# Substitutions in a minibinder against a DUF2508 protein

The target is a DUF2508 domain-containing protein from the Terrabacteria group.

Target sequence, possibly a single domain: MLFSRKGKLKKEFDDKLVSSIKETKEALQSAKVIEELTADYNLNVIAERKRAESIHYYLYKEARVRHVLIK

Starting binder: MSKKAKKRLKKLAKKLKKAKSEEEIFGVAFEIGSEAWDIIDNDPNYDDKTDEDALNGKGYAGPLKKILDGMLELNKSDNPFEMKKELIELIKKV

Folding the sequences together gives this model.
Amino acid sequence: MLFSRKGKLKKEFDDKLVSSIKETKEALQSAKVIEELTADYNLNVIAERKRAESIHYYLYKEARVRHVLIK
Amino acid sequence: MSKKAKKRLKKLAKKLKKAKSEEEIFGVAFEIGSEAWDIIDNDPNYDDKTDEDALNGKGYAGPLKKILDGMLELNKSDNPFEMKKELIELIKKV
Repeated sequence: MLFSRKGKLKKEFDDKLVSSIKETKEALQSAKVIEELTADYNLNVIAERKRAESIHYYLYKEARVRHVLIK
Repeated sequence: MSKKAKKRLKKLAKKLKKAKSEEEIFGVAFEIGSEAWDIIDNDPNYDDKTDEDALNGKGYAGPLKKILDGMLELNKSDNPFEMKKELIELIKKV
């Protein structure tokens, strides 16, 4: 890992990114549980799970591209 | 920041404006964030002063920090179709 002079801006962003990844992972897990527990095909429940998947996917992809450590 | 980098960001803002689905919005926001980081990461003259200025909304990287924060806020939004407008406006100010 190379420490660069871009460290404070990058650290602030990476901390926010990691936090957002954790929050969106929890939201996705919750949306999947709600969808599994829903007796009928509810379009709003399905849409929320798909939204949560898309959000989490793109945030995780950003972390992978930027080599951000996710704990 | 180079004229080519500004042009790439403004092309992405147009792409974001045309986006028709939430998945497309989130994907273009990812591209915008990647471009903003590429501008910063490829600057050989980036130093402590540039970094401090950016944190305070100053210098060429100040607007880029706002774009990056806006990208993260967009991905948390309950209404990405409204939220994309803020990101587009931030890019216009580059």

Every structure and outcome here is a model's prediction, not an experimental result.

## F30L, A54G and K65V

The binder's Phe30 (helix 2) lies against target Tyr58, Lys61 and Glu62. Its Ala54 (helix 3) grazes target Leu9, while Lys65 (helix 4) touches Leu9, pairs with Glu12 and sits near the like-charged Lys16. Would these substitutions be worth keeping?

No, predicted binding declines sharply, and the starting design remains the baseline. The model cannot place the binder reliably, so contacts offer no explanation.

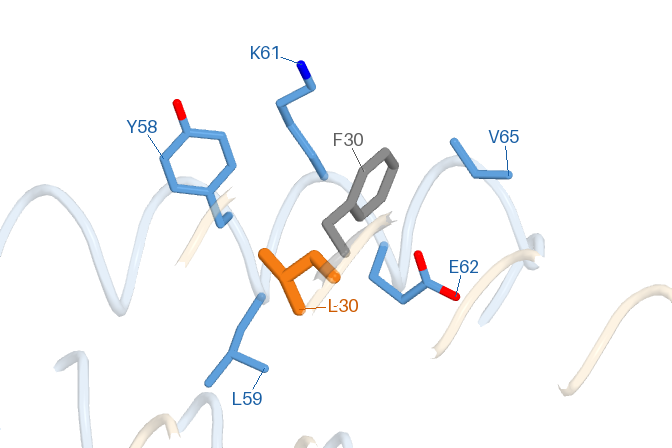
F30L near target Tyr58, Lys61 and Glu62, with the old side chain gray, the new one orange and target residues blue. Dashes in these pictures mark polar contacts in a single prediction; a bond that most other predictions lack is treated as absent in the text.

## N75Y

Binder Asn75, in helix 4, touches target Leu59. Does tyrosine weaken or strengthen the association?

It strengthens the predicted association and joins the baseline. Tyr75 reaches target Tyr58 as well as Leu59, and binder Glu23 gains hydrogen bonds to Ser54 and Tyr58. A ring probably covers this largely nonpolar patch better than a small amide.

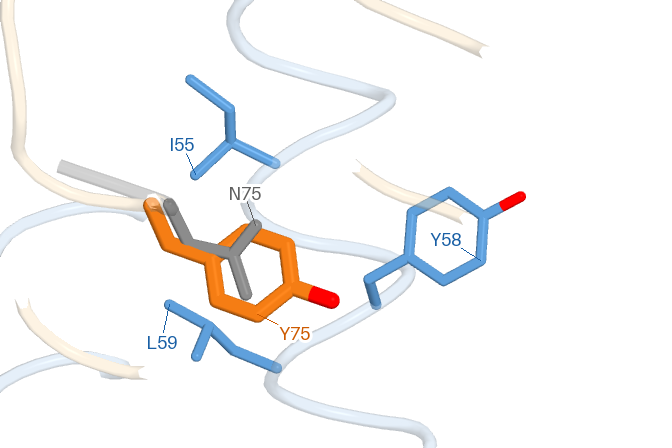
N75Y with target Ile55, Tyr58 and Leu59.

## D69E

Binder Asp69, in helix 4, forms a salt bridge with target Lys16 but lies near the negative Glu12. Does glutamate tighten or loosen the modelled complex?

Neither, so the baseline stands. The longer acid keeps both the attraction and the repulsion, which may explain the tie.

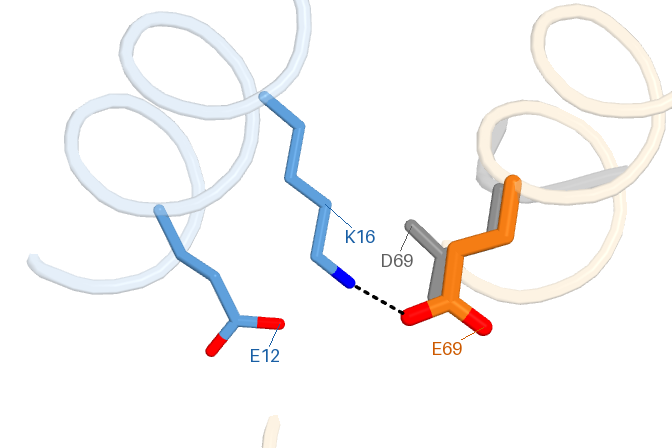
D69E with target Glu12 and Lys16.

## G27R

Binder Gly27, in helix 2, only brushes target Tyr58. With arginine here, how does binding compare with the baseline?

It is predicted to be comparable, and glycine stays. Arg27 does rest against Tyr58, but the gain may be offset by the cost of ordering a flexible side chain.

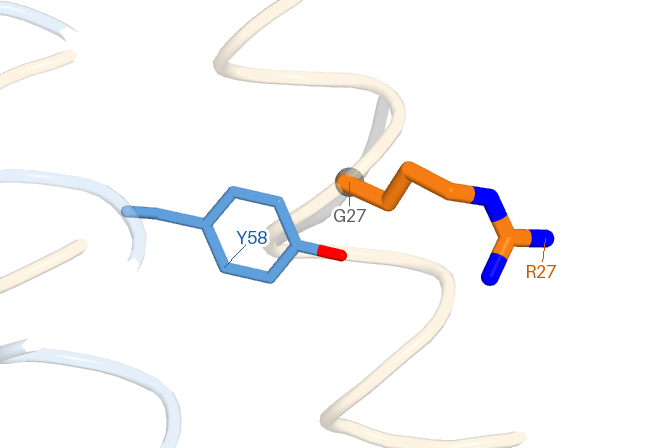
G27R with target Tyr58.

## M71R

Binder Met71, in helix 4, contacts target Phe13 and Glu62. After M71R, is the target bound more or less avidly?

More avidly, the model suggests, and Arg71 enters the baseline. It gives up Phe13 and forms a salt bridge with Glu62, while binder Lys76 gains one with target Glu23. A positive charge likely suits this acidic neighbor better than methionine does.

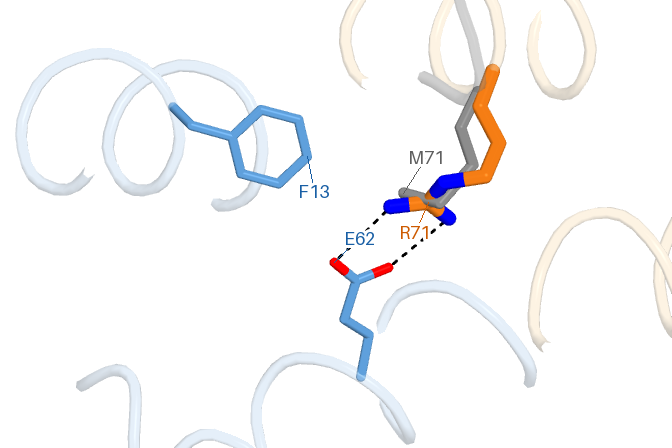
M71R with target Phe13 and Glu62.

## F26L, I40L and K65Y

In binder helix 2, Phe26 rests on target Ile55 and Tyr58, and Ile40 skims Lys6 and Leu9. Binder Lys65 still meets Leu9 and Glu12. Is this combination worth adopting?

No, computed binding declines, and the baseline holds. Leu26 keeps the same partners, Leu40 makes no lasting contact, and Tyr65 retains Leu9 without the salt bridge. The smaller side chain at 26 or the lost charge pair could be responsible.

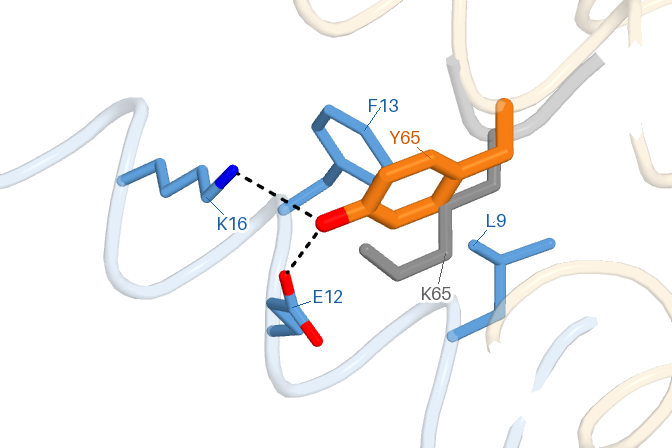
K65Y with target Leu9, Glu12, Phe13 and Lys16.

## K65F, D69E and N79K

Binder Lys65 and Asp69 pair with target Glu12 and Lys16 respectively, each also near a like charge. Asn79, in a binder loop, grazes target Arg51. Does replacing them weaken or strengthen the association?

Neither, by prediction, so none is adopted at this step. Phe65 spreads over target Leu9, Lys10 and Phe13; Glu69 keeps Lys16 and adds Phe13; Lys79 has no consistent partner. The new packing may merely offset the lost salt bridge to Glu12.

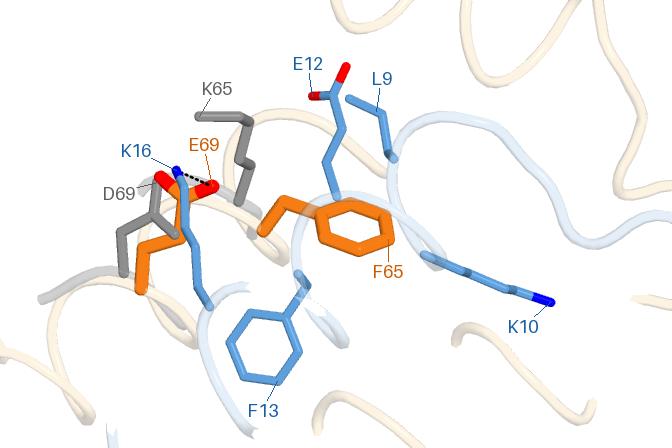
K65F and D69E with target Leu9, Lys10, Glu12, Phe13 and Lys16.

## A29L, K65F and D69E

The same pair at 65 and 69 now accompanies a substitution at binder Ala29, a helix 2 residue with no regular target contact. Does the modelled complex tighten or loosen?

It tightens, and all three join the baseline. Phe65 again covers target Leu9, Lys10 and Phe13, while Glu69 lies along Phe13 and Lys16, keeping its salt bridge. Leu29 has no stable target partner, so contacts hardly explain the difference from the previous step. Leucine may support the binder's fold, or Lys79 may have masked a benefit.

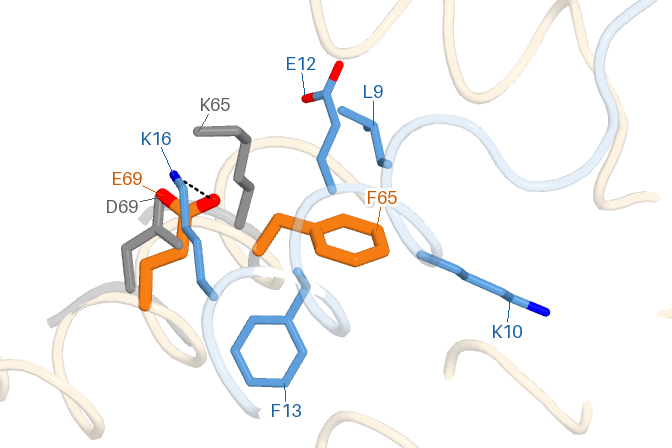
K65F and D69E with target Leu9, Lys10, Glu12, Phe13 and Lys16.

## E22Y, F65E and K76E

Binder Glu22 (helix 2) pairs with target Arg51, and Phe65 covers Leu9, Lys10 and Phe13. Binder Lys76 (helix 4) hydrogen-bonds to target Ser20 and pairs with target Glu23. How does this variant compare with the baseline?

It is predicted to bind worse and is dropped. The binder shifts position. Tyr22 touches Arg51 without a salt bridge, Glu65 trades Lys10 and Phe13 for pairing with Arg5, and Glu76 faces the like-charged target Glu23. Any of these could contribute.

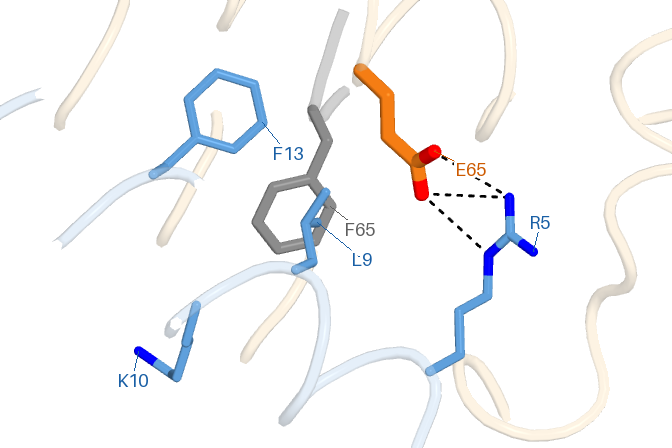
F65E with target Arg5, Leu9, Lys10 and Phe13.

## F30L

Binder Phe30 still lies against target Tyr58, Lys61 and Glu62. With leucine as the sole substitution, is binding more or less avid?

Far less avid, in the model, so Phe30 stays. Leucine reaches the same residues, but binder Trp37 loses its hydrogen bond to Glu62 and other contacts rearrange. The broad, flat ring probably provides a fit that leucine cannot, which may also explain the first step.

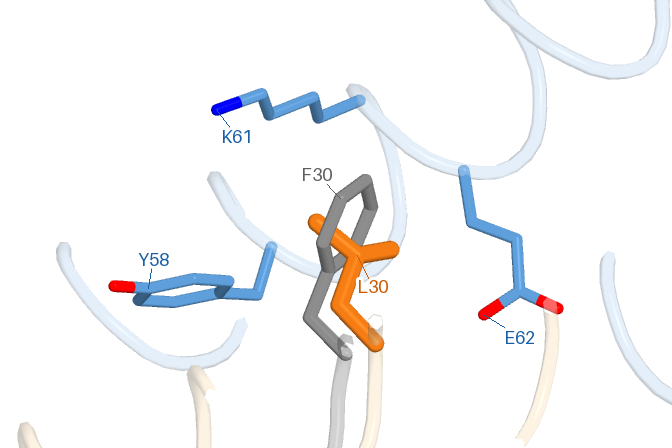
F30L with target Tyr58, Lys61 and Glu62.

## K76L

Binder Lys76 makes its hydrogen bond to target Ser20 and its salt bridge to target Glu23. Would leucine be worth keeping?

Not especially; predicted binding barely changes, and lysine remains. Leu76 only skims target Ser20, Glu23 and Thr24, suggesting that lysine's polar contacts add little net strength.

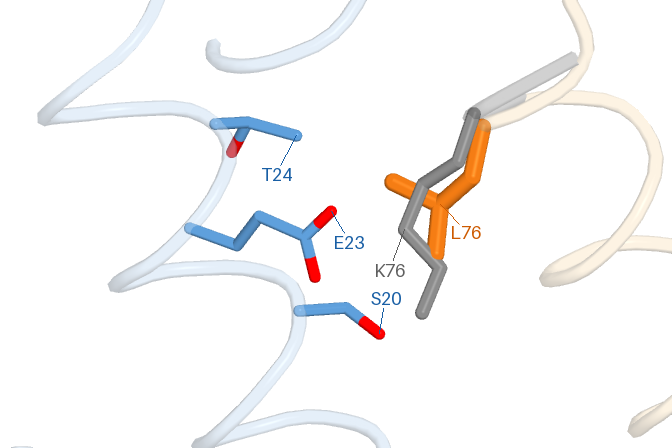
K76L with target Ser20, Glu23 and Thr24.

## E22D, Y46F and E69R

Binder Glu22 pairs with target Arg51, loop residue Tyr46 brushes Leu9, and Glu69 contacts Phe13 and pairs with Lys16. Do these substitutions weaken or strengthen the association?

They weaken it in the prediction, and the baseline stands. Asp22 preserves its salt bridge and Phe46 remains peripheral, but Arg69 keeps only Phe13. Charge reversal beside Lys16 is the likeliest cause, though it is not tested alone.

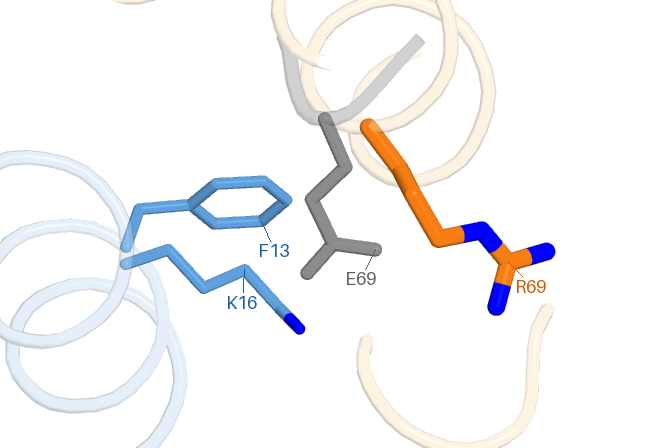
E69R with target Phe13 and Lys16.

## F26I

Binder Phe26 now spans target Arg51, Ile55 and Tyr58. Does isoleucine tighten or loosen the modelled complex?

It loosens it, so phenylalanine stays. Ile26 holds Ile55 and Tyr58 but misses Arg51. Being hydrophobic is apparently not enough; the ring's size and shape seem to matter.

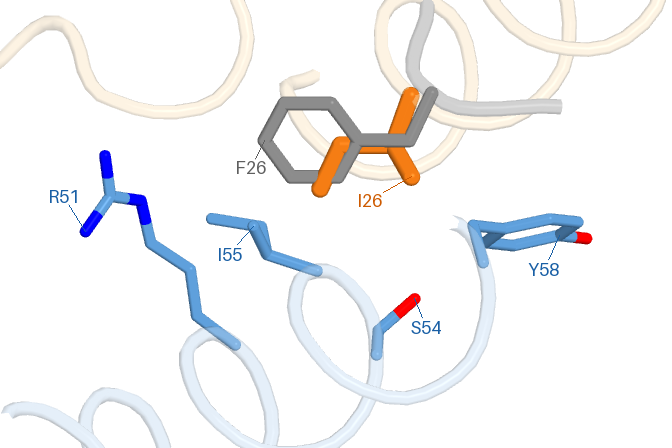
F26I with target Arg51, Ser54, Ile55 and Tyr58.

## N45D

Binder Asn45 sits in a loop without persistent target contact. How does aspartate compare with the baseline?

Predicted binding is comparable, and asparagine stays. Asp45 also stays clear of the target, so its charge probably has little to act on.

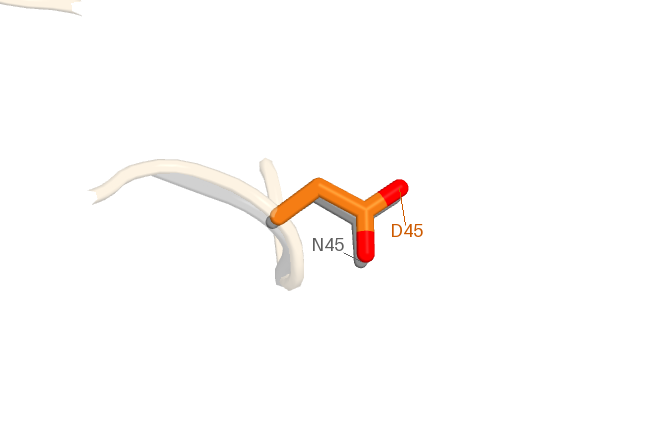
N45D, with no target residue near enough to draw.

## F26K, L72S and Y75W

Binder Phe26 covers target Arg51, Ile55 and Tyr58. In helix 4, Leu72 meets target Phe13, Lys16 and Leu17, and Tyr75 meets Ile55, Tyr58 and Leu59. With all three replaced, is binding more or less avid?

Much less avid, the model indicates, and the baseline is unchanged. Lys26 hydrogen-bonds to Ser54 but loses Arg51, Ser72 merely grazes Phe13, and Trp75 loses Ile55. Thinner hydrophobic packing is a plausible shared cause.

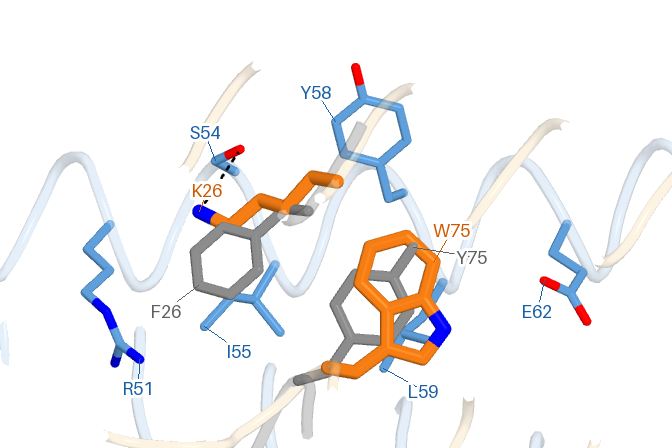
F26K and Y75W with target Arg51, Ser54, Ile55, Tyr58, Leu59 and Glu62.

## F26L, W37A and L55A

Besides Phe26 on its patch, this step alters binder Trp37 (helix 2), which contacts target Lys10, Phe13 and Arg66 and hydrogen-bonds to Glu62, and binder Leu55 (helix 3), which touches Leu9. Are these substitutions worth keeping?

No, predicted binding falls steeply, and they are discarded. Leu26 misses Arg51, Ala37 retains only Arg66, and Ala55 scarcely reaches Leu9. Shrinking them together probably leaves the interface poorly filled.

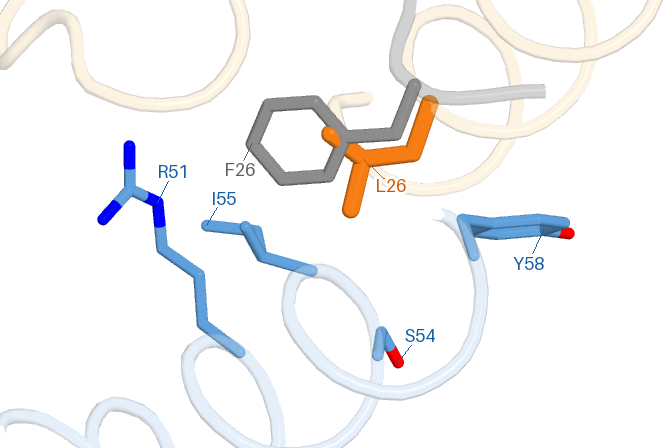
F26L with target Arg51, Ser54, Ile55 and Tyr58.

## The resulting design

The best design carries A29L, K65F, D69E, M71R and N75Y. It has a confidently modelled interface and is predicted to bind far better than the starting binder.

Final sequence: MSKKAKKRLKKLAKKLKKAKSEEEIFGVLFEIGSEAWDIIDNDPNYDDKTDEDALNGKGYAGPLFKILEGRLELYKSDNPFEMKKELIELIKKV

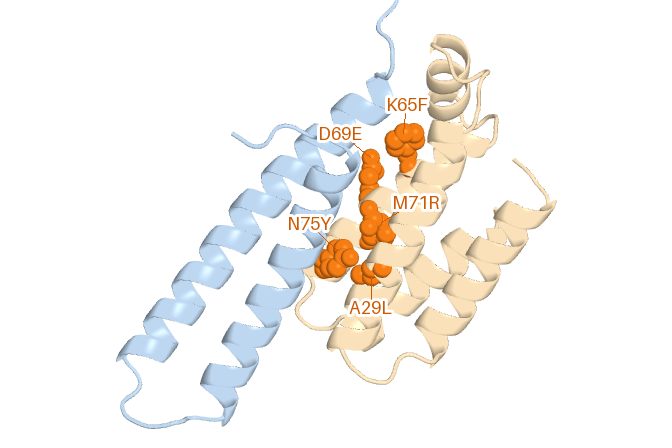
The final complex, with the target pale blue, the binder pale orange and the changed side chains as orange spheres.

## What does this target want?

The predictions favor aromatic side chains around target Ile55, Tyr58 and Leu59: binder Phe26, Phe30 and Tyr75, each supported by a single substitution. Around target Leu9, Phe13 and Leu17, they favor bulky hydrophobic residues, namely binder Trp37, Leu55, Phe65 and Leu72, although these are only tested in combinations, as is Leu29.

They also favor complementary charges: binder Arg71 opposite target Glu62 and, less certainly, acids at binder 22 and 69 opposite Arg51 and Lys16. Binder positions 27, 45 and 76 tolerate the single substitutions tried. The predictions argue against replacing the rings at 26 and 30 with aliphatic side chains, shrinking several hydrophobic anchors at once, or placing like charges face to face.